# Binding around an arginine of maleylacetoacetate isomerase

An arginine stood out in this site on maleylacetoacetate isomerase, offering both a charge to pair with and a long side chain to lie against. The starting design, an 82-residue helical minibinder, met it with an aspartate, a leucine and a phenylalanine. All structures and binding effects described here were predicted from computer models, and none was measured.

Target sequence: MNSEFPTFDLYTYFRSSCSARVRIALNLHNIPYKPIFVHLLKNEQRTEEHRALNPSLSVPVLVVHKTPGQSFAIPQSIAALQYLEEIIPPSSTHYRPLLPPNPELRALAQTLVAIISADIQPVVNLRVQRWIKELDADPSPLCRQATEAGLAAYEAVASKTAGVFSVGDDITLADVCLVPAAWSAARFGVDVNNYPTIARVVAKMEEEDAVKKAHWRNQPDTPEEFRQASAS

Starting binder: MEFLLRRVSEVARRGGAEDAEEAMMFLVDFLADGDDDDDDEEVEEALEALARNPEAARRFRRFLERYAYPELVEAFERAERR

The two are predicted to dock like this:
């Protein structure tokens, strides 16, 4: 029994790749949300208010408002993405599944998601880099190697599963997670164009209005200096 | 930390306008993710590289005026004087 569709707040920072995953998914579902901007350069993620929402002191946080006074927070981007797929009924105007109905294809999409969210992002985390530095070692080879190995694994799987997108011809959560990872790859000295399937899928995803609107250059909290009038 | 700051310096030295923006973005990403005082020398080197790239210096100065805290502004002013 569902009487009404929830409303959403998204605690977000323009340059956060994990926040971009949720922005893309909300836009693809055509779900309106209230962005709440967390200024990481001012440490707003460390306030008492933010800590109450997310003990990890990070963004994004998806806050779900089901009825007045009844809210809960989802402080992990992957959990937020899965929640959105579970709550949208087929009769809703927001219905656009981002996971295949076929369980084998769904497992492949989730495999690709996990390569990004478990095998790459946590390994190149600043805390891990600090631990390596504390051991009097250079973290640079680890960050580059982990990023290259993860993208190569993604490429190897996707080269067998891809149609227009990473898994067949429909957008999945794999593509939703891939795009922000591609936007960040230069950070680690990695050229996405070395991965032909990834590069093609990212270019195709960037044609979507939902993705363009979610781009870190196009957020209300994007500093003016980074909001280039794009030549494209 | 050290890896991202090295990227700032490497990219800023290429000298193009797109390189300037990329270098600024890497430094902003480092500052947003970090609270690491141990990298002061590496941060200073990155700021010097940005200061020597004319497009980066102009854009970063404007960014600092809007969004940065006093210690960072002062550090960049020192880098510009070198």
């Amino acid at each position: 029994m569902n009487s009404e569709f929830p409303t959403f707040d998204l605690y977000t920072y323009f340059r956060s790749s994990c926040s971009a995953r949720v922005r893309i998914a909300l836009n693809l579902h055509n779900i309106p949300y209230k962005p709440i901007f967390v200024h990481l350069l001012k440490n707003e993620q460390r306030t008492e208010e933010h800590r109450a929402l997310n003990p990890s002191l990070s963004v994004p946080v998806l806050v779900v408002h089901k009825t007045p006074g009844q809210s809960f927070a989802i402080p992990q981007s992957i959990a937020a993405l899965q929640y959105l797929e579970e709550i949208i009924p087929p009769s809703s105007t927001h219905y656009r599944p981002l996971l295949p109905p076929n369980p084998e294809l769904r497992a492949l999409a989730q495999t690709l998601v996990a390569i990004i969210s478990a095998d790459i992002q946590p390994v190149v985390n600043l805390r891990v880099q600090r631990w390596i530095k504390e051991l009097d070692a250079d973290p640079s080879p680890l960050c580059r190697q982990a990023t290259e190995a993860g993208l190569a694994a993604y490429e190897a799987v996707a080269s067998k599963t891809a149609g227009v997108f990473s898994v067949g011809d429909d957008i999945t959560l794999a593509d939703v997670c891939l795009v922000p990872a591609a936007w960040s790859a230069a950070r680690f000295g990695v050229d996405v164009n070395n991965y032909p399937t990834i590069a093609r899928v990212v270019a195709k995803m960037e044609e979507e209005d939902a993705v363009k609107k979610a781009h870190w250059r196009n957020q209300p909290d994007t500093p003016e200096e980074f909001r280039q009038a794009s030549a494209s | 930390m050290e890896f991202l700051l090295r990227r700032v310096s490497e990219v800023a030295r290429r000298g193009g306008a797109e390189d300037a923006e990329e270098a600024m973005m890497f430094l902003v990403d480092f500052l947003a993710d970090g609270d690491d005082d141990d990298d002061d020398e590496e941060v200073e080197e990155a700021l010097e590289a940005l200061a020597r790239n004319p497009e980066a210096a102009r854009r970063f100065r404007r960014f600092l005026e809007r969004y940065a805290y006093p210690e960072l502004v002062e550090a960049f002013e020192r880098a510009e004087r070198r």

That arginine was the target's Arg187. Each trial edited the template, meaning the best design so far, and was judged against it. Edited residues belong to the binder, and their contact partners to the target.

## Helix 4 and the acidic loop

Trial 1 made M1E/F63Y. Met1 had grazed Leu126 and Gln129, while Phe63 had rested against Leu41, Pro223, Glu225 and Phe226. The result was predicted to be a far looser binder than the template, and it could not be placed reliably. A hydroxyl may have suited the largely nonpolar surroundings of position 63 poorly, though the new glutamate could also have mattered.

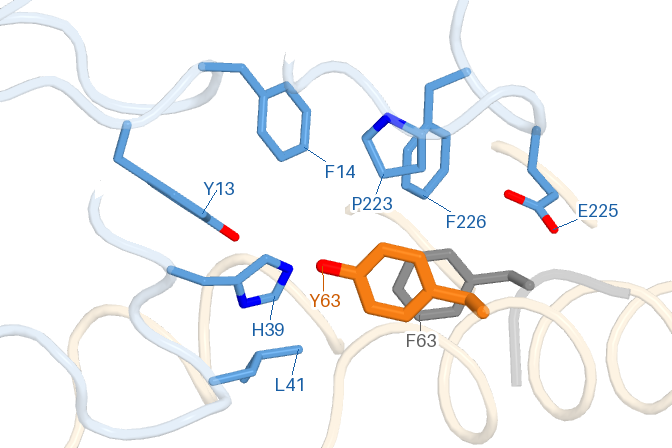
F63Y near Leu41, Pro223 and Phe226, with the old side chain gray, the new one orange and target residues blue. Here and below, any dashes link polar atoms that lie close in one sampled model; the text follows the consensus of the predictions, so the two can differ.

Trial 2 made L31R/R66V. Leu31 had brushed Leu41, and Arg66 had formed salt bridges with Glu224 and Glu225. The prediction classed the pair as strongly affinity-reducing. No dependable pose emerged, but valine could not have kept those bridges, a plausible part of the cost.

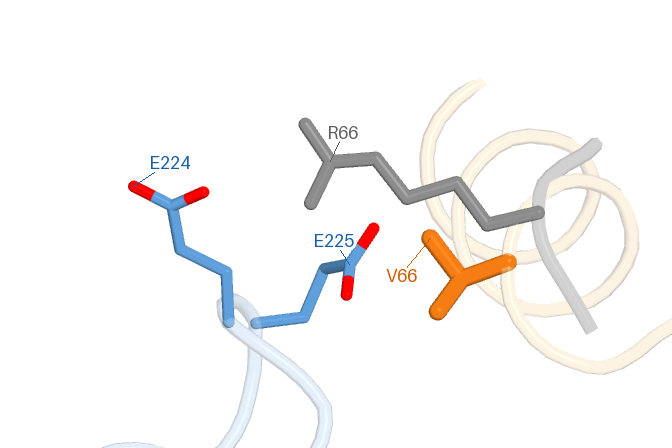
R66V beside the target's Glu224 and Glu225.

## The contact faces of helices 1 and 2

In trial 3, F3H/E21R replaced a phenylalanine lying against Ser140, Cys143 and Phe188 and a glutamate paired with Arg217. Predicted binding worsened sharply, and the binder's position became uncertain. Either a more polar ring or an arginine facing another arginine could have been responsible.

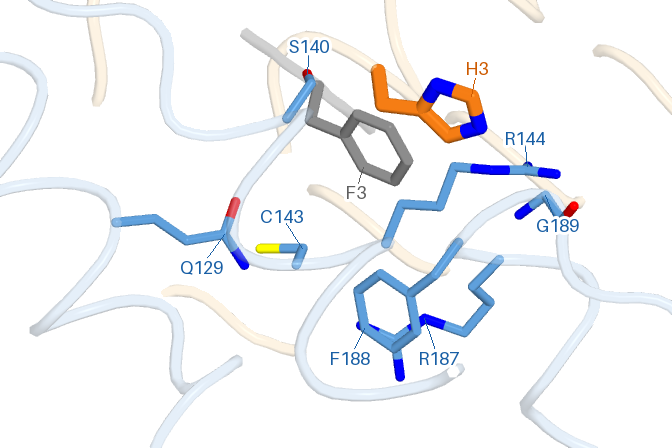
F3H near the target's Ser140, Cys143 and Phe188.

Trial 4 made R6Y/M24Q. Arg6 had paired with Asp138 and hydrogen-bonded to Ser140, while Met24 had leaned on Phe226. In the modelled complex, the variant bound much less favorably and had no clear placement. The edits removed a charge partner and made a nonpolar contact polar, and both may have hurt.

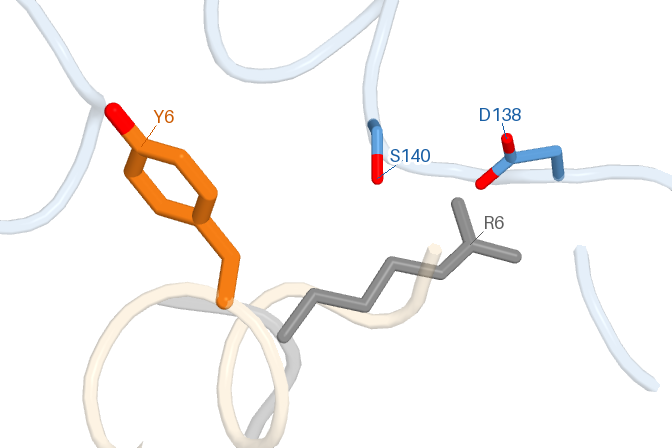
R6Y near the target's Asp138 and Ser140, with the variant laid onto the template's pose.

Trial 5 made E2S/M25I. Glu2 had skimmed Lys133 and Pro139, and Met25 had lain against Arg15, Trp216 and Phe226. Binding was predicted to improve, and this variant became the template. Ile25 kept those partners and added Phe14, while Ser2 only grazed Leu126 and Gln129. The binder's Tyr69 also gained packing against Leu41 and a hydrogen bond to its backbone. Branched isoleucine perhaps fitted the aromatic patch better, though neither edit was tested alone.

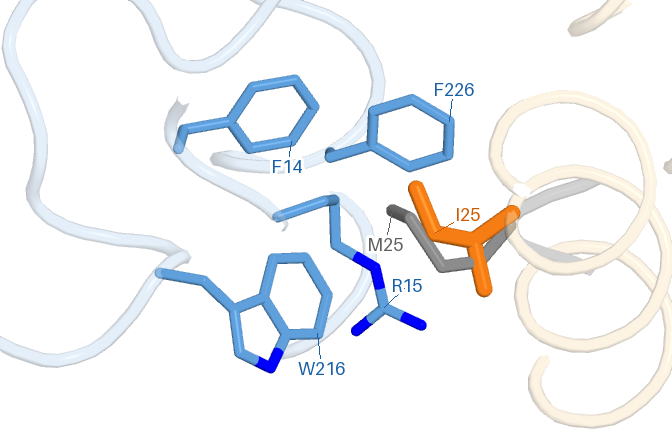
M25I among the target's Phe14, Arg15, Trp216 and Phe226.

Trial 6 made F3V/R66N. Phe3, still against Ser140, Cys143 and Phe188, now also hydrogen-bonded to Gln129 through its own backbone, and Arg66 bridged Glu224 and Glu225. The edits seemed to leave computed affinity about where it was, and the template stayed. Val3 kept the packing and extended it to Gln129 and Pro139, without the backbone bond. Asn66 hydrogen-bonded to Glu225, which may have partly replaced the salt bridges as the earlier valine at 66 could not.

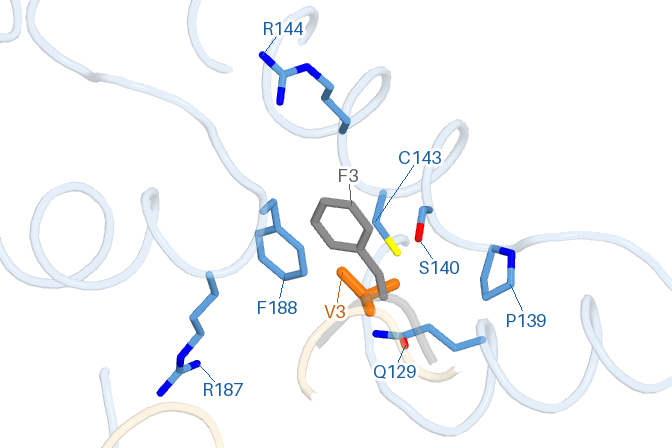
F3V near the target's Pro139, Ser140, Cys143 and Phe188.

In trial 7, R6P/A32L changed the arginine holding Asp138 and Ser140 and an alanine tucked against Tyr13, Leu40 and Leu41. This gave a much looser predicted binder, with no trustworthy pose. Proline removed the charge and may have distorted helix 1, while leucine may have crowded its neighbors.

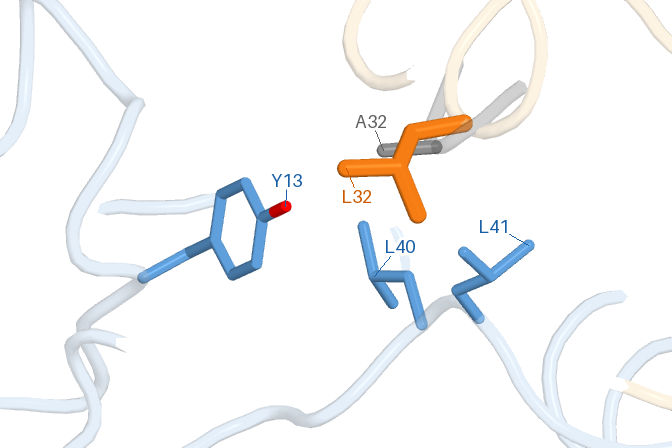
A32L beside the target's Tyr13, Leu40 and Leu41.

Trial 8 made F3I/A17S, altering the ring beside Ser140, Cys143 and Phe188 and an alanine without a lasting partner. The pair was computed to be roughly affinity-neutral and was not kept. Ile3 reproduced the packing and the backbone bond to Gln129, and Ser17 remained unengaged. Position 3 apparently did not require an aromatic ring.

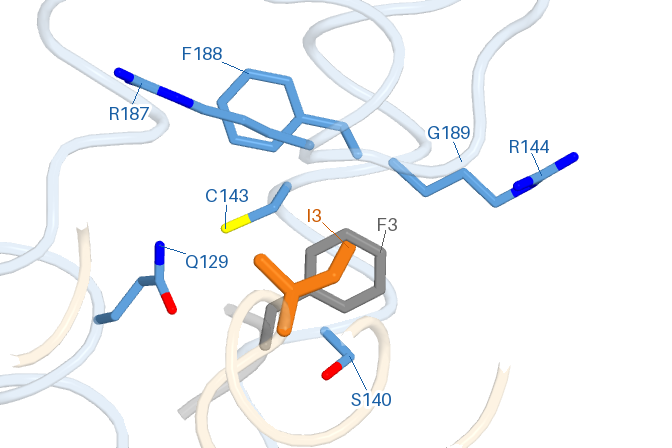
F3I near the target's Gln129, Ser140, Cys143 and Phe188.

## Along helix 2 and into the adjoining loop

Trial 9 made S9I/G34A. Ser9 had lacked any consistent target contact, and Gly34 had just reached Asn43. Modelled binding improved, and both edits were carried forward. Ile9 still had no regular partner, and Ala34 only brushed Asn43, Leu126 and Arg130, so the contacts did not explain the gain. Replacing glycine may have steadied the loop.

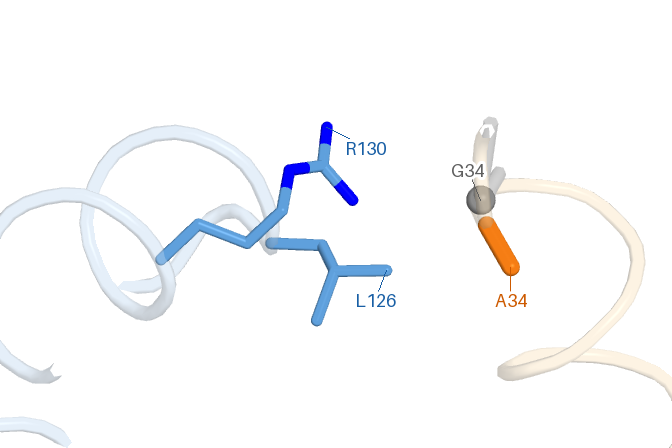
G34A near the target's Leu126 and Arg130.

Trial 10 made E21R/F63I. Glu21 had paired with Arg217 and touched Phe226, while Phe63 had covered Pro223, Glu225 and Phe226. In the model, the variant bound less favorably than the template. Arg21 found a hydrogen bond to the Gln228 backbone but sat near the positive Arg217, and Ile63 lost regular contact with the target. Repulsion and lost packing were both plausible causes.

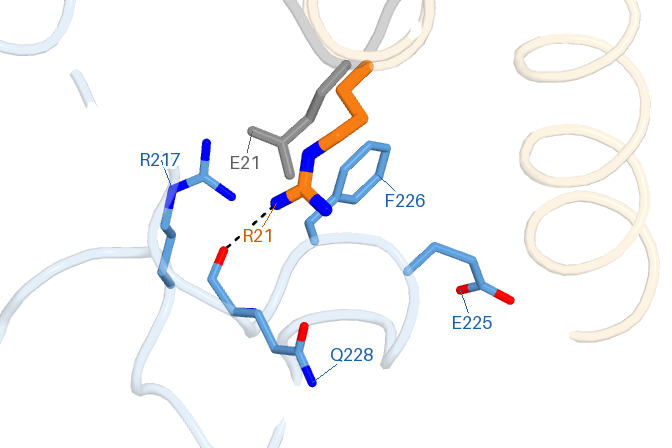
E21R near the target's Arg217, Phe226 and Gln228.

In trial 11, I25D/Y67N replaced the isoleucine among Phe14, Arg15, Trp216 and Phe226 and a tyrosine resting on Pro223. Binding was expected to deteriorate greatly, and the model offered no reliable arrangement. Burying a carboxylate among aromatic rings was probably costly even with Arg15 nearby, and losing the tyrosine ring may have added to that.

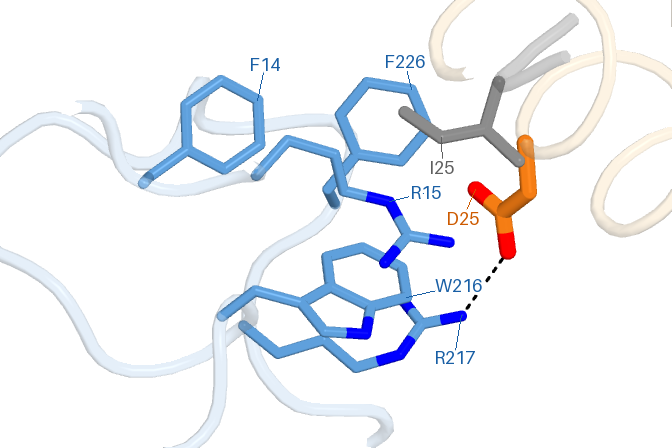
I25D among the target's Phe14, Arg15, Trp216 and Phe226.

Trial 12 made F3W/M24Y, enlarging the residue against Ser140, Cys143, Arg144 and Phe188 and the one against Phe226. The edits appeared to leave predicted affinity far lower. Trp3 traded Arg144 for Arg187, and Tyr24 reached Glu225 as well as Phe226. The binder's Phe63 lost both of those partners, and its Arg59 lost a hydrogen bond to the Glu225 backbone. The added bulk may have pushed helix 4 off the target's acidic loop.

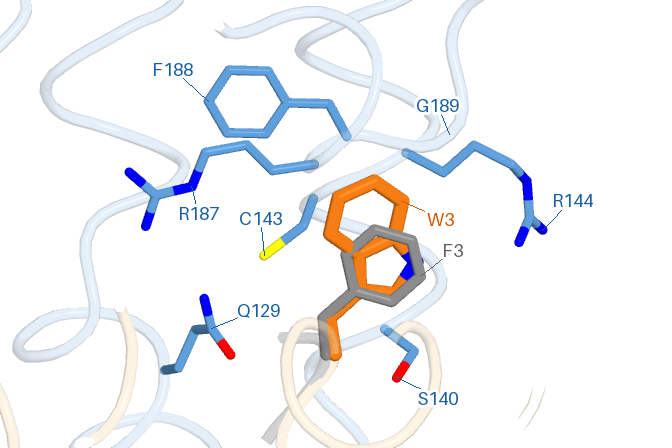
F3W near the target's Ser140, Cys143, Arg187 and Phe188.

Trial 13 made L31Y/R62G, at residues in slight contact with Leu41 and Glu225, respectively. The resulting design was computed to bind more loosely. Both new residues remained marginal, but the binder lost the bonds from its Ser2 to Gln129 and its Arg66 to Glu224, while its Phe60 came against Glu225 and Phe226. The local contacts explained little, although glycine may have destabilized helix 4.

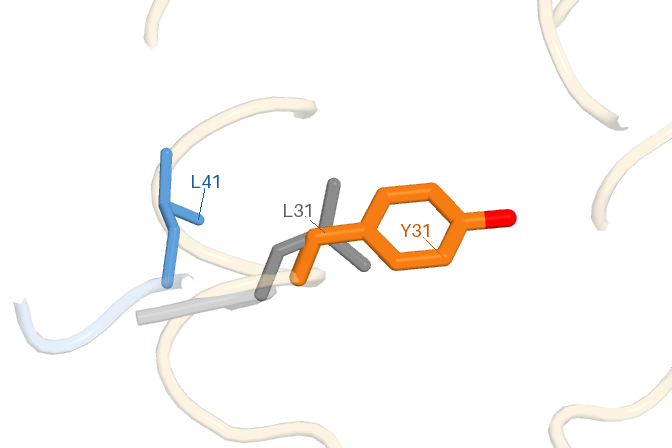
L31Y beside the target's Leu41.

In trial 14, D33M/D35M replaced one aspartate lying against Leu126 and another salt-bridged to Arg130. The model classed the variant as severely affinity-reducing. The binder shifted, bringing Met33 against Leu126, Arg187 and Phe188, and Met35 against Tyr13 and Val59. The new nonpolar contacts apparently could not replace charges that had helped orient the binder.

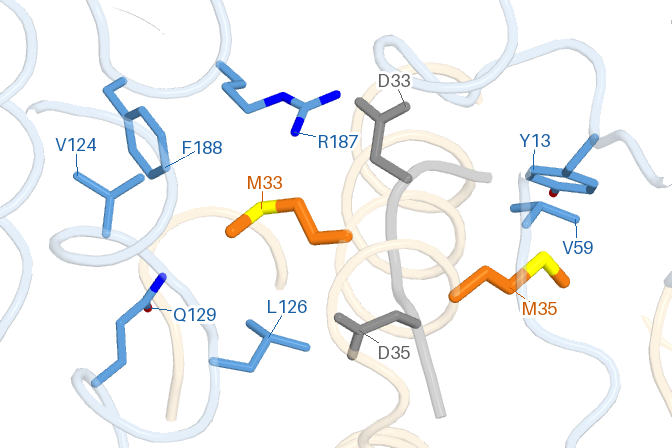
D33M/D35M near the target's Tyr13, Val59, Leu126 and Arg187, with the template laid onto the variant's pose.

## Around the target's Leu41 and Gln129

Trial 15 made A32L/Y67N. Ala32 had fitted against Tyr13 and Leu40, and Tyr67 against Pro223. Predicted binding worsened greatly. Leu32 added Arg15 and Leu41, and the Asn67 backbone hydrogen-bonded to His39, but the binder's Ser2, Arg7 and Ile25 lost contacts with Gln129, Arg187 and Phe14, respectively. Leucine may have acted as a wedge, though its effect could not be separated from the loss of the tyrosine.

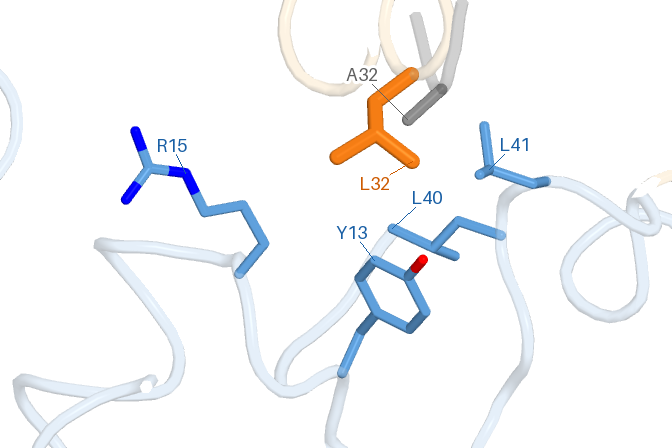
A32L among the target's Tyr13, Arg15, Leu40 and Leu41.

Trial 16 made L4Q/Y69L. Leu4 had lain along Arg187, while Tyr69 by now scarcely reached Leu41. In the modelled complex, the variant bound more favorably, and it became the template. Gln4 kept the Arg187 packing and hydrogen-bonded to Gln129, which lost its bond to the binder's Ser2. Leu69 settled against Leu41 and Lys42. Either glutamine's polar tip or leucine's nonpolar fit could have supplied the gain.

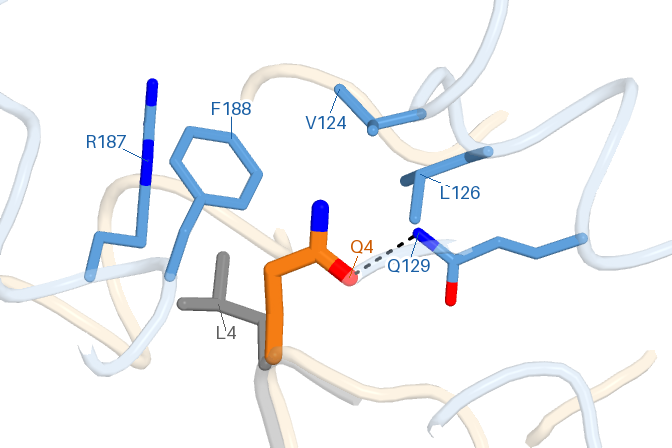
L4Q near the target's Gln129 and Arg187.

Trial 17 made D33V/D35L. Asp33 had touched Leu126, and Asp35 had bridged Arg46 and Arg130. Binding was predicted to deteriorate steeply. The binder moved again, with Val33 against Leu126 and Gln129 and Leu35 against Arg130 and Glu134, and its Phe3 lost packing with Ser140 and Cys143. As with the methionines, removing both acids probably cost an anchor on this basic surface.

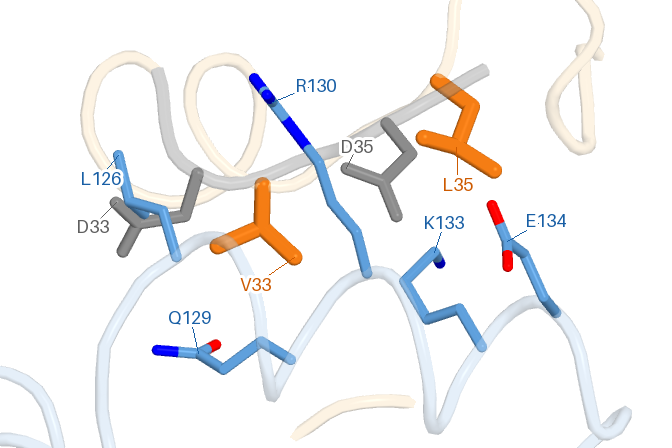
D33V/D35L near the target's Leu126, Gln129, Arg130 and Glu134, with the template laid onto the variant's pose.

In trial 18, F3R/Q4L replaced the ring against Ser140, Cys143 and Phe188 and reverted the glutamine that engaged Gln129 and Arg187. This seemed to leave computed affinity lower. Arg3 kept the packing and hydrogen-bonded to the Phe188 backbone, but brought its charge close to Arg144. Leu4 retained only Arg187. Repulsion, the missing hydrogen bond to Gln129, or both may have been responsible.

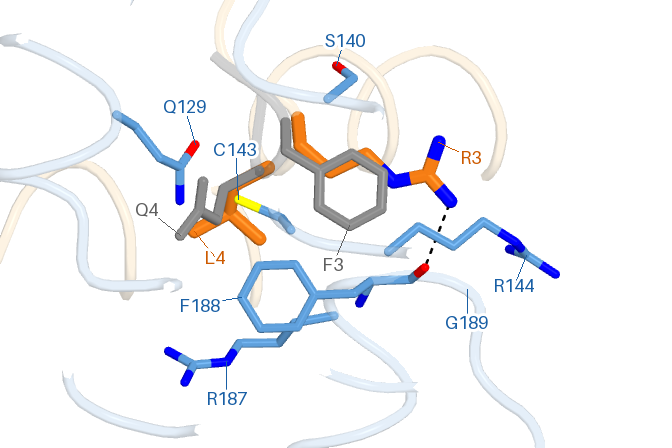
F3R/Q4L near the target's Gln129, Arg144, Arg187 and Phe188.

## The interface as a whole

The best design came from trial 16. It carried E2S/L4Q/S9I/M25I/G34A/Y69L and was predicted to bind far better than the starting design, with a confidently modelled interface.

Final binder: MSFQLRRVIEVARRGGAEDAEEAMIFLVDFLADADDDDDDEEVEEALEALARNPEAARRFRRFLERYALPELVEAFERAERR

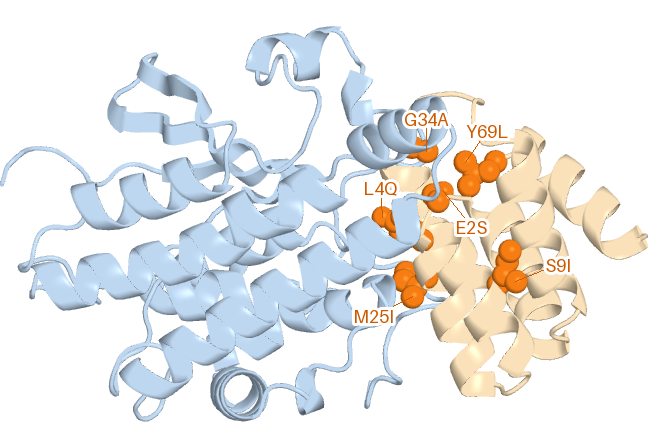
The final complex, with the target pale blue, the binder pale orange and side chains that differ from the start as orange spheres.

The predictions favored closely fitted nonpolar side chains surrounded by complementary charges, though paired edits left each position's share uncertain. On the binder, that meant phenylalanine, isoleucine or valine at 3, methionine at 24, isoleucine at 25, a small residue at 32, phenylalanine at 63, tyrosine at 67 and leucine at 69. At the target's Arg187, the binder's Gln4 combined packing with a hydrogen bond to Gln129, alongside its Phe26 and Asp29, which were never edited.

The favored designs also set the binder's Arg6 against Asp138, Glu21 against Arg217, and Asp35 against Arg46 and Arg130, with a hydrogen-bond donor at 66 facing Glu225. The predictions argued against positive charges beside the target's Arg144 or Arg217, a buried acid at binder position 25, extra bulk at 3, 24 or 32, proline or glycine in the contacting helices, and nonpolar replacements for the binder's Asp33 and Asp35 together.